Biochemist: A protein surface built from strands and loops mixes greasy side chains with charges and backbone groups, so a binder has to cover the first without stranding the rest. Here the target is a GyrI-like domain-containing protein from Listeria, and the binder is a nanobody.

The target sequence: MAVRDIHFEVHEQVFLVALVWQGTYEEEKNDKIRTLVEEMNKRQELKDISLQDAFYSISVHNMEDGYTYYAAVEAIQKPKNLPQGMEWLEVPAHTYLVAEHLGMTSITESYASLAEEIRKRNYEPYVTAENPIFDPLPIKIERYSRCPQPDEASGKQNYSIRIPVVKKLT

The starting nanobody: QVQLQESGGGLVQPGGSLRLSCAASGSISSLLGRGWYRQPPGKQREWVATIFRNGNTRYADSVKGRFAISRDNAKNTVYLQMNDLKPEDTAVYYCNAGQLFEASWGQGTQVTVSS

Modelled complex:
Amino acid sequence: MAVRDIHFEVHEQVFLVALVWQGTYEEEKNDKIRTLVEEMNKRQELKDISLQDAFYSISVHNMEDGYTYYAAVEAIQKPKNLPQGMEWLEVPAHTYLVAEHLGMTSITESYASLAEEIRKRNYEPYVTAENPIFDPLPIKIERYSRCPQPDEASGKQNYSIRIPVVKKLT
Amino acid sequence: QVQLQESGGGLVQPGGSLRLSCAASGSISSLLGRGWYRQPPGKQREWVATIFRNGNTRYADSVKGRFAISRDNAKNTVYLQMNDLKPEDTAVYYCNAGQLFEASWGQGTQVTVSS
């Protein structure tokens, strides 16, 4: 099992300033996500906006052959002027299945384990109404204690996974 | 909150054309993409076409080469040009706009392809 400390938490709303990429899985092969994260690391204007200790990687799988990715930092309040090319996002207060993903292990196996655990505990992943489901976990939130650096060993940090869930009614 | 309004549906003969419109209003600055879905009689809603935030487009195999999705940002409107219409294209057509945790849907417009 590539995850540990699986539990439910209620988290309050989180405010984010983010760069956004949306594209196909084929387009992703060109290092688009890595480039976006590196850009977040370079943005000096974030020093005055962000909470120092949180980076968010959010994937939304509501498309057949692709997804939307956010590279984001947490902000206390909406800035008067968003940095160029960035967007204001809100992650709502919600119940999450939370786990730690262990570095040097398969993230695919981590998500498979979490999807099974959600089902076993009589929850279901939160989805938008009327949208086709293209992934067992349509919204994946990964929280790092700091933005990943390009030169970190292996590039395989531990990080927190948060999956929004709702309790199934009998 | 995003409000969507479809228009342009109607009755058309096989081989004919229609252009659907979907005007958006409200909190549209954070939309991830706009799309068209359809619900044929007695069947589940199915995806037709998407125009992504970056302008790229995708189509269901059943409509490739016949349908074209496009966007007018000044009018906050997305279009579906439907050509060479077939009886199996008969459906209620819905437009859709995606946000981070939500999707907004229009009320739908009927397209009927019949002689």

Structural biologist: Every structure and effect here is a computed prediction, with no binding measurement behind it. Numbering runs sequentially along each chain, not by an antibody scheme. Each step mutates the parent, meaning the best nanobody so far. The starting design has no reliable placement on the target.

Biochemist: What does p.Arg58Glu + p.Phe101Thr do, in CDR2 and CDR3?

Structural biologist: Predicted affinity falls. One mutation reverses a charge and the other replaces an aromatic ring with a small polar group, but neither design docks convincingly, so contacts cannot explain the result.

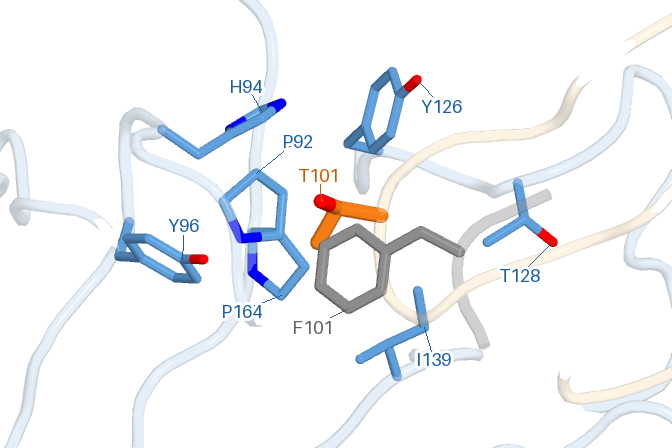
Close-up of p.Phe101Thr near target Pro92, His94, Tyr96 and Tyr126, with the old side chain gray, the new one orange and target residues blue. Here and below, any dashes link polar atoms that lie close in one sampled model; the text goes by what most predictions agree on, which may be fewer bonds.

Biochemist: And p.Leu100Arg + p.Phe101Val, both in CDR3?

Structural biologist: That is predicted to diminish binding. A hydrophobic pair becomes a charge beside a small branched side chain, and the pose remains uncertain.

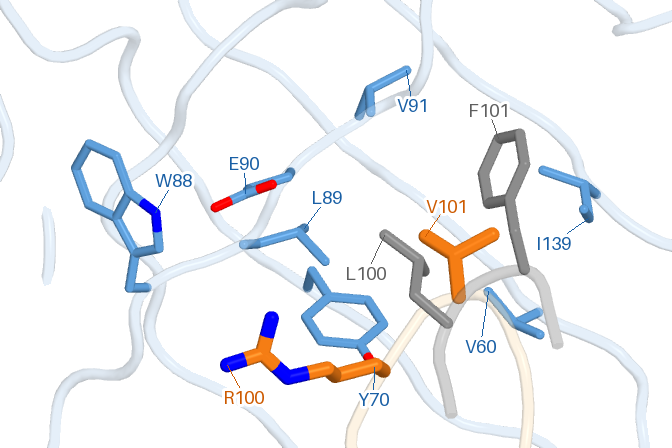
The p.Leu100Arg + p.Phe101Val pair with target Val60, Tyr70, Leu89 and Val91.

Biochemist: Suppose both stay hydrophobic, with p.Leu100Phe + p.Phe101Val?

Structural biologist: Again, predicted affinity falls. Moving the ring one position earlier produces no dependable pose either.

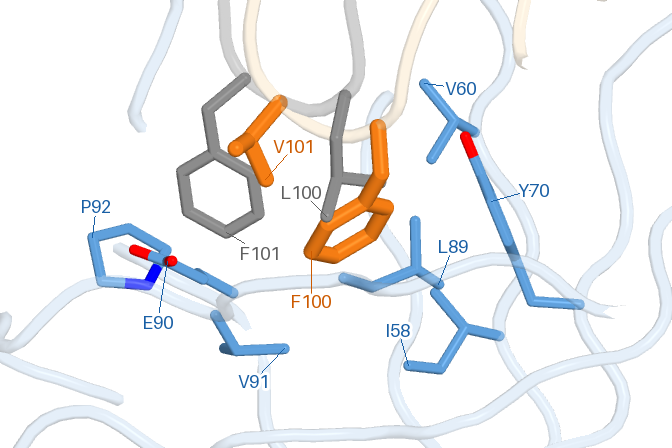
A view of p.Leu100Phe + p.Phe101Val beside target Ile58, Val60, Leu89 and Val91.

Biochemist: What about p.Leu100Arg + p.Phe101Trp?

Structural biologist: This also is predicted to diminish binding, with the placement still unresolved. Every step so far has replaced the binder's Phe101, which hints that it matters, though it has never changed alone.

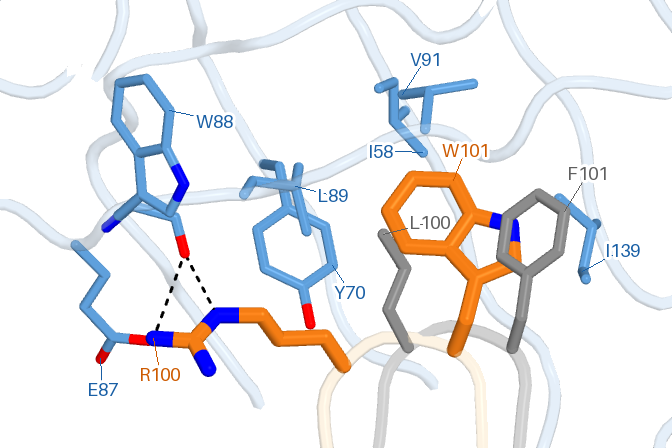
Target Ile58, Tyr70, Leu89 and Ile139 around p.Leu100Arg + p.Phe101Trp.

Biochemist: How does p.Arg53Leu + p.Ala103Ser fare?

Structural biologist: Predicted affinity is essentially unchanged. CDR2 loses a charge and CDR3 gains a hydroxyl, but without a settled pose this says little about either position. The parent stays.

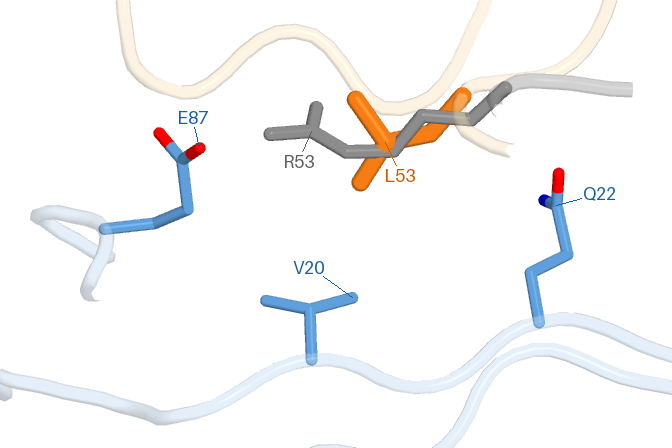
Close-up of p.Arg53Leu with target Val20, Gln22 and Glu87.

Biochemist: Then p.Phe52Ser + p.Arg58Thr, within CDR2?

Structural biologist: Predicted affinity falls. Two large side chains become small and polar, and there is still no trustworthy interface to interpret.

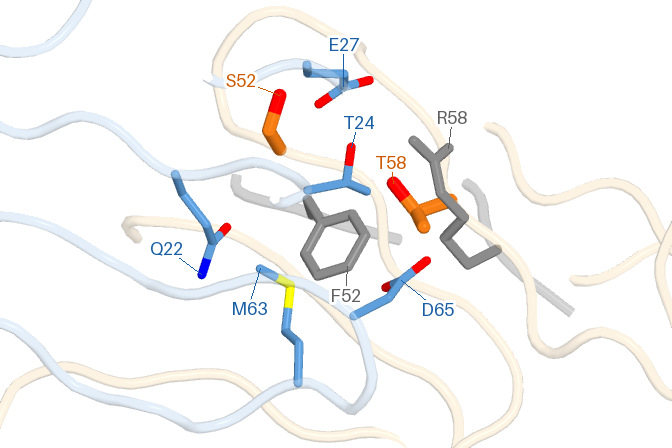
The p.Phe52Ser + p.Arg58Thr pair near target Gln22, Met63 and Asp65.

Biochemist: What comes of p.Gly98Arg + p.Ala103Gly in CDR3?

Structural biologist: Predicted affinity rises sharply, and this becomes the parent. A credible pose appears, in which the binder's Arg98 lies against Glu130 in a target loop and hydrogen bonds to its backbone. Gly103 only grazes that glutamate. Arginine offers reach and hydrogen bond donors that glycine lacks, but moving a glycine may also reshape CDR3, so the credit belongs to the pair.

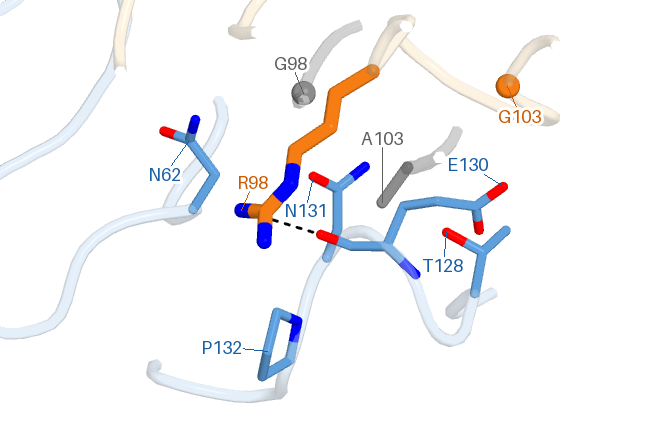
A view of p.Gly98Arg + p.Ala103Gly with target Thr128, Glu130, Asn131 and Pro132.

Biochemist: From that parent, what of p.Arg53Lys + p.Arg98Pro?

Structural biologist: It is predicted to diminish binding greatly. The binder's Arg53 rests on target Val20 and Gln22 and forms a salt bridge with Glu87. Lysine, despite its matching charge, keeps only the backbone hydrogen bond to Gln22. Pro98 gives up target Glu130 for Met63. The pose shifts, and binder Ser30 loses its backbone pairing with target Trp88. Either mutation could be responsible.

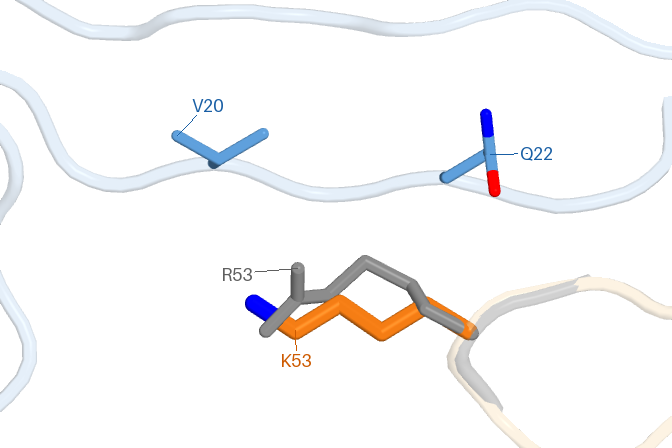
Close-up of p.Arg53Lys near target Val20 and Gln22, with the old binder laid onto the new pose.

Biochemist: And adding acids to CDR1 and CDR2, with p.Ser30Glu + p.Arg53Glu?

Structural biologist: Predicted affinity falls steeply, and the nanobody docks differently. In the parent, both positions engage target Glu87, Ser30 by a hydrogen bond and Arg53 by its charge. Now Glu30 merely brushes target Trp88, and Glu53 retains just a backbone hydrogen bond to Glu87. Repulsion from that target carboxylate is a plausible cause.

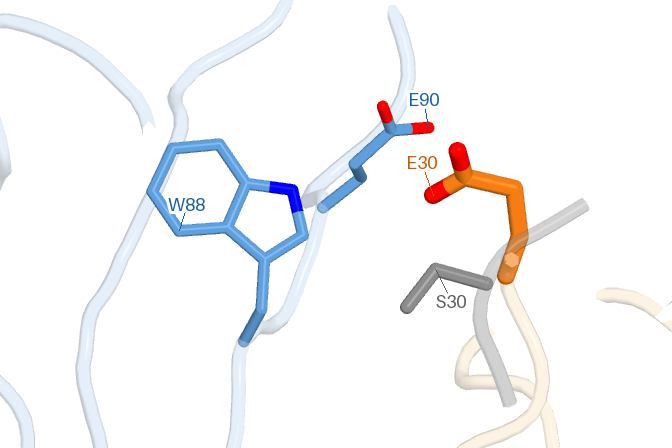
Target Trp88 and Glu90 beside p.Ser30Glu, with the old binder laid onto the new pose.

Biochemist: What about the conservative CDR2 pair p.Phe52Tyr + p.Arg58Lys?

Structural biologist: It is predicted to boost binding, and both mutations carry forward. Tyr52 preserves the ring's contact with target Met63 and also reaches Gln22, while binder Glu102 gains a backbone hydrogen bond to target Tyr126. Yet Lys58 loses arginine's salt bridge to target Asp65 and has no consistent partner in this model. The new contacts may outweigh that loss, but they explain the gain only partly.

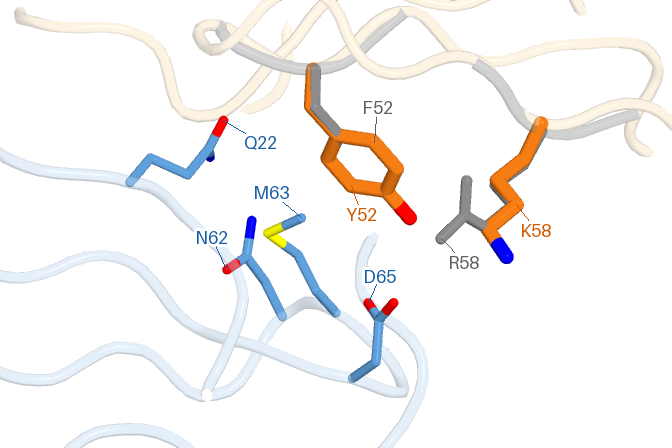
The p.Phe52Tyr + p.Arg58Lys pair with target Gln22, Asn62, Met63 and Asp65.

Biochemist: Next is p.Ser29Asn + p.Phe101Val, in CDR1 and CDR3.

Structural biologist: Predicted affinity falls a long way. The binder's Phe101 sits among target Pro92, His94, Tyr96, Tyr126, Ile139 and Pro164, a ring-rich pocket well suited to a flat aromatic group. Valine reaches only the prolines and Tyr126. Meanwhile, Asn29 loses serine's hydrogen bond to the backbone of target Glu90 and hardly meets Lys78. An underfilled pocket seems a likely cost, though CDR1 is disturbed too.

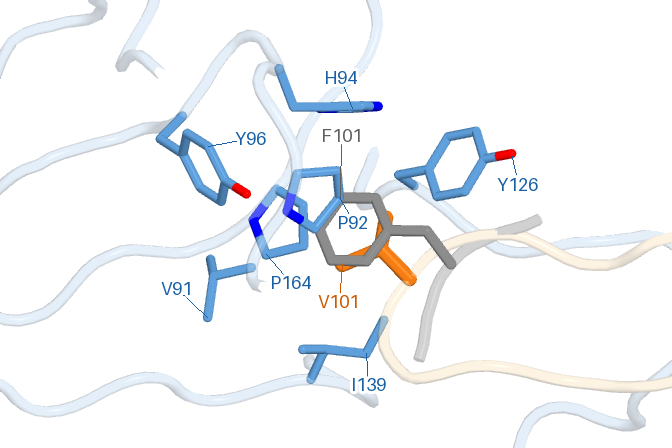
A view of p.Phe101Val among target Pro92, His94, Tyr96, Tyr126, Ile139 and Pro164.

Biochemist: How about p.Ser29Pro + p.Gly103Asn?

Structural biologist: Predicted affinity rises, giving a new parent. Pro29 trades the target Glu90 contacts for packing against Trp88, and neighbouring Ile28 gains a backbone hydrogen bond to that tryptophan, perhaps because proline steadies CDR1. Where glycine made scant contact, Asn103 lies on target Thr128 and hydrogen bonds to Asn131 and the backbone of Ala129, a good use of an amide. The binder's Arg98 moves from target Glu130 to Asn131, while framework Arg45 forms a salt bridge with Glu130. Both mutations may contribute.

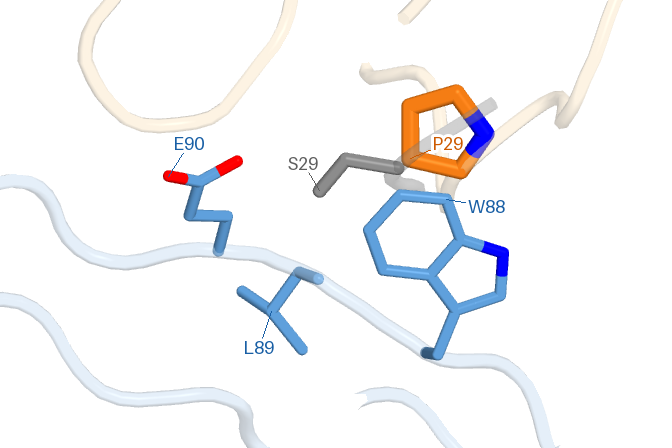
Close-up of p.Ser29Pro with target Trp88, Leu89 and Glu90.

Biochemist: What happens with p.Pro29Gly + p.Leu31Phe in CDR1?

Structural biologist: That is predicted to diminish binding substantially. Gly29 scarcely reaches target Trp88, and Phe31 finds no lasting contact where leucine just skimmed Glu87. The binder also loses hydrogen bonds from Ser27 to target Lys78, Ile28 to Trp88 and Phe101 to Thr128. A looser loop could account for some of this, as could an awkward new ring.

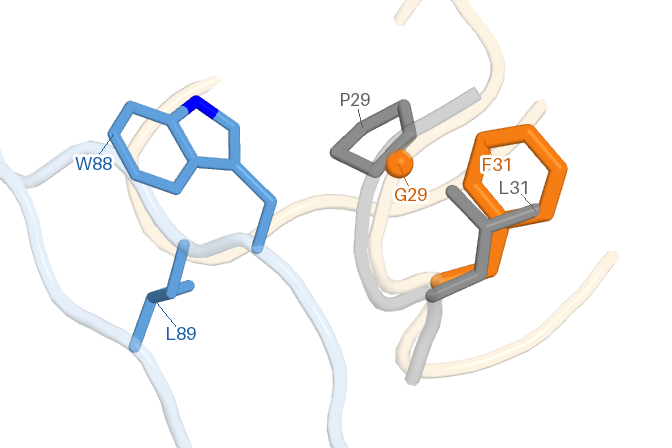
The p.Pro29Gly + p.Leu31Phe pair near target Trp88 and Leu89.

Biochemist: And p.Tyr52Lys + p.Leu100Pro?

Structural biologist: There is a large fall in predicted affinity. Lys52 still leans on target Met63, as tyrosine does, so the clearer change is in CDR3. The binder's Leu100 covers a hydrophobic patch of target Ile58, Val60, Leu89 and Ile139, whereas proline touches just Val60 and Tyr70. The salt bridge from binder Arg45 also goes. Proline probably lacks the reach for this patch and may bend the loop, though lysine could share the blame.

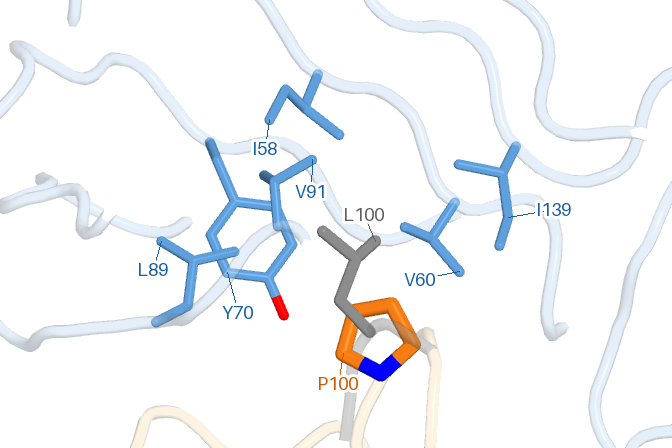
Target Ile58, Val60, Tyr70, Leu89 and Ile139 around p.Leu100Pro.

Biochemist: What does p.Ser27Arg + p.Arg53Phe do?

Structural biologist: Predicted affinity falls. Phe53 retains packing on target Val20 and the backbone bond to Gln22, but can only rest against Glu87. Arg27 takes over the salt bridge to that glutamate, abandoning serine's bond to target Lys78. Binder Ile28 and Pro29 lose their hold on target Trp88, and Ser30 its hydrogen bond to Glu87. Supplying the charge from CDR1 may come at the expense of that loop's fit.

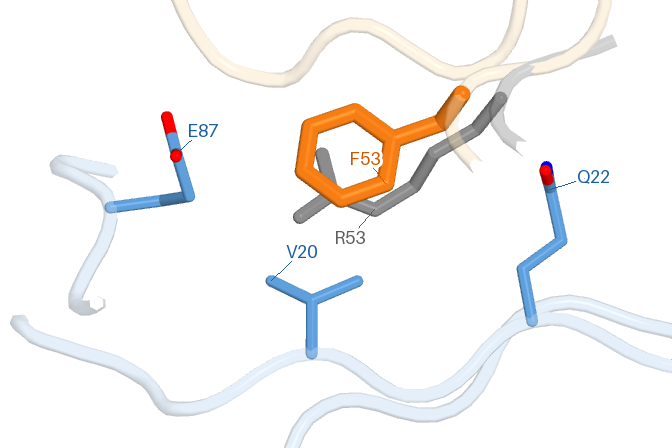
A view of p.Arg53Phe with target Val20, Gln22 and Glu87.

Biochemist: Then p.Pro29Ser + p.Leu32Ile, both in CDR1?

Structural biologist: The pair is predicted to diminish binding. Restoring serine removes the packing on target Trp88, and the side-chain hydrogen bonds of binder Ser27 and Ser30 disappear, along with Ile28's backbone bond. Ile32 keeps target Gln22, Val60 and Thr68 but exchanges Tyr70 for Asn62. This fits proline organizing the loop, although isoleucine's different branching may matter as well.

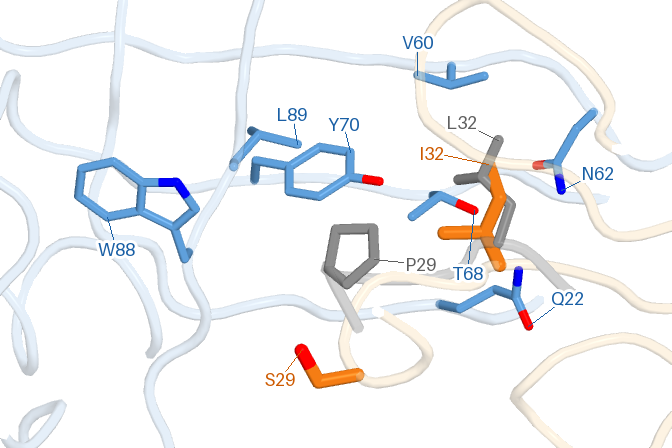
Close-up of p.Pro29Ser + p.Leu32Ile with target Val60, Asn62, Thr68, Tyr70 and Trp88.

Biochemist: What about p.Ser30Pro + p.Phe101Pro?

Structural biologist: Predicted affinity falls drastically, and no reliable pose survives. Both original residues use their backbones: binder Ser30 bonds to target Trp88, and Phe101 to Tyr126 and Thr128. Proline has no amide hydrogen to donate and restricts the chain's shape. It also removes the hydroxyl facing target Glu87 and the ring filling the pocket, so both loops probably suffer.

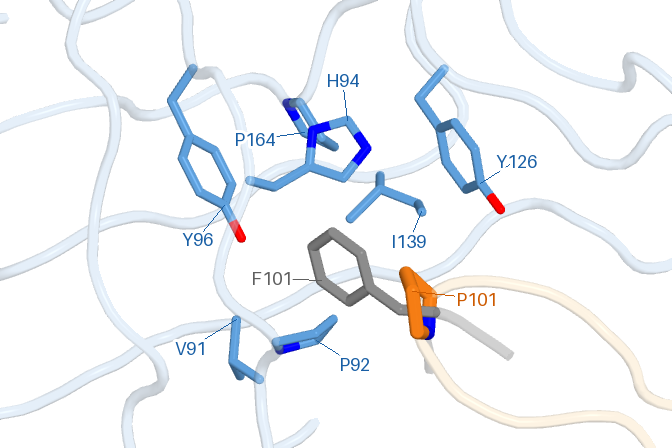
Target Pro92, His94, Tyr96, Tyr126 and Pro164 around p.Phe101Pro.

Biochemist: And p.Ile28Asp + p.Asn54Asp, in CDR1 and CDR2?

Structural biologist: Those are predicted to diminish binding severely. Ile28 bonds through its backbone to target Trp88, and Asn54 does so to Gln22 while also packing against it. Neither aspartate holds a stable contact, and other CDR1 contacts go too. Added negative charge may be unwelcome near the target's acids, and evidently even backbone bonds can depend on the side chains around them.

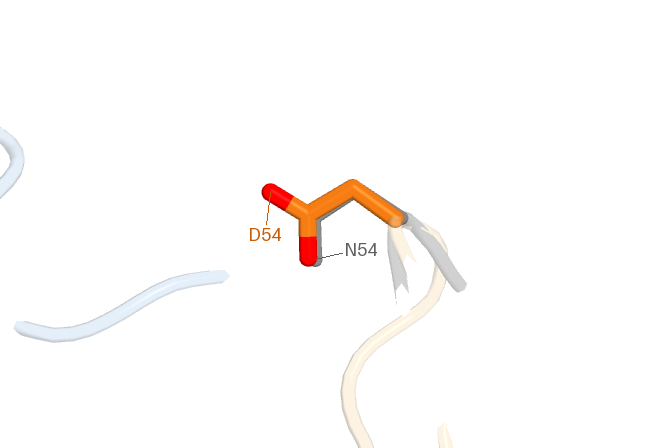
Close-up of p.Asn54Asp, with the old binder laid onto the new pose and no target residue near enough to draw.

Biochemist: Which design comes out best overall?

Structural biologist: The parent carrying p.Ser29Pro + p.Phe52Tyr + p.Arg58Lys + p.Gly98Arg + p.Ala103Asn relative to the start. Its predicted affinity is far higher than the starting design's, and its interface is modelled with confidence. In this model, binder Lys58 forms a salt bridge with target Glu64.

Its sequence: QVQLQESGGGLVQPGGSLRLSCAASGSIPSLLGRGWYRQPPGKQREWVATIYRNGNTKYADSVKGRFAISRDNAKNTVYLQMNDLKPEDTAVYYCNARQLFENSWGQGTQVTVSS

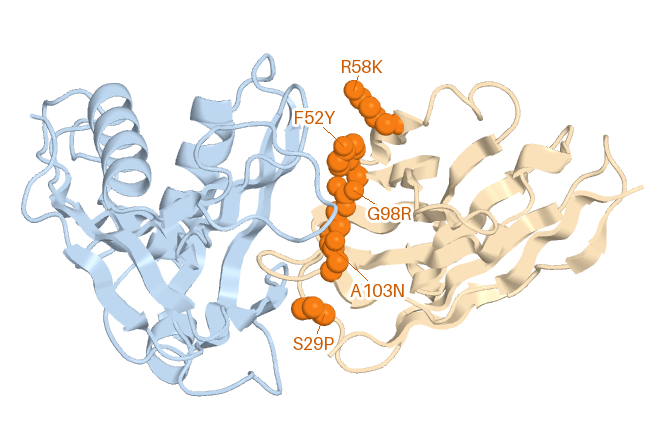
The whole final complex, with the target pale blue, the binder pale orange and side chains that differ from the start as orange spheres.

Biochemist: So what does this target want from a binder?

Structural biologist: The predictions favor a hydrophobic core with polar anchors around it. In CDR3, that means Leu100 on the target's aliphatic patch and Phe101 in the pocket lined by Pro92, His94, Tyr96 and Tyr126. Binder Arg98 and Asn103, helped by framework Tyr37, Arg45 and Trp105, hold the target loop from Thr128 to Asn131.

In CDR1, they favor Pro29 against target Trp88, a small hydrogen bond donor like Ser30 facing Glu87, and Leu32 over Val60, Thr68 and Tyr70. In CDR2, they favor Tyr52 on target Met63, Arg53 spanning Val20, Gln22 and Glu87, and a neutral Asn54 beside Gln22.

They disfavor acids at binder positions 28, 30, 53 and 54, smaller side chains at 101, a flexible residue at 29, and proline at 30, 98, 100 or 101. Since mutations always come in pairs here, each preference for a single position remains an inference.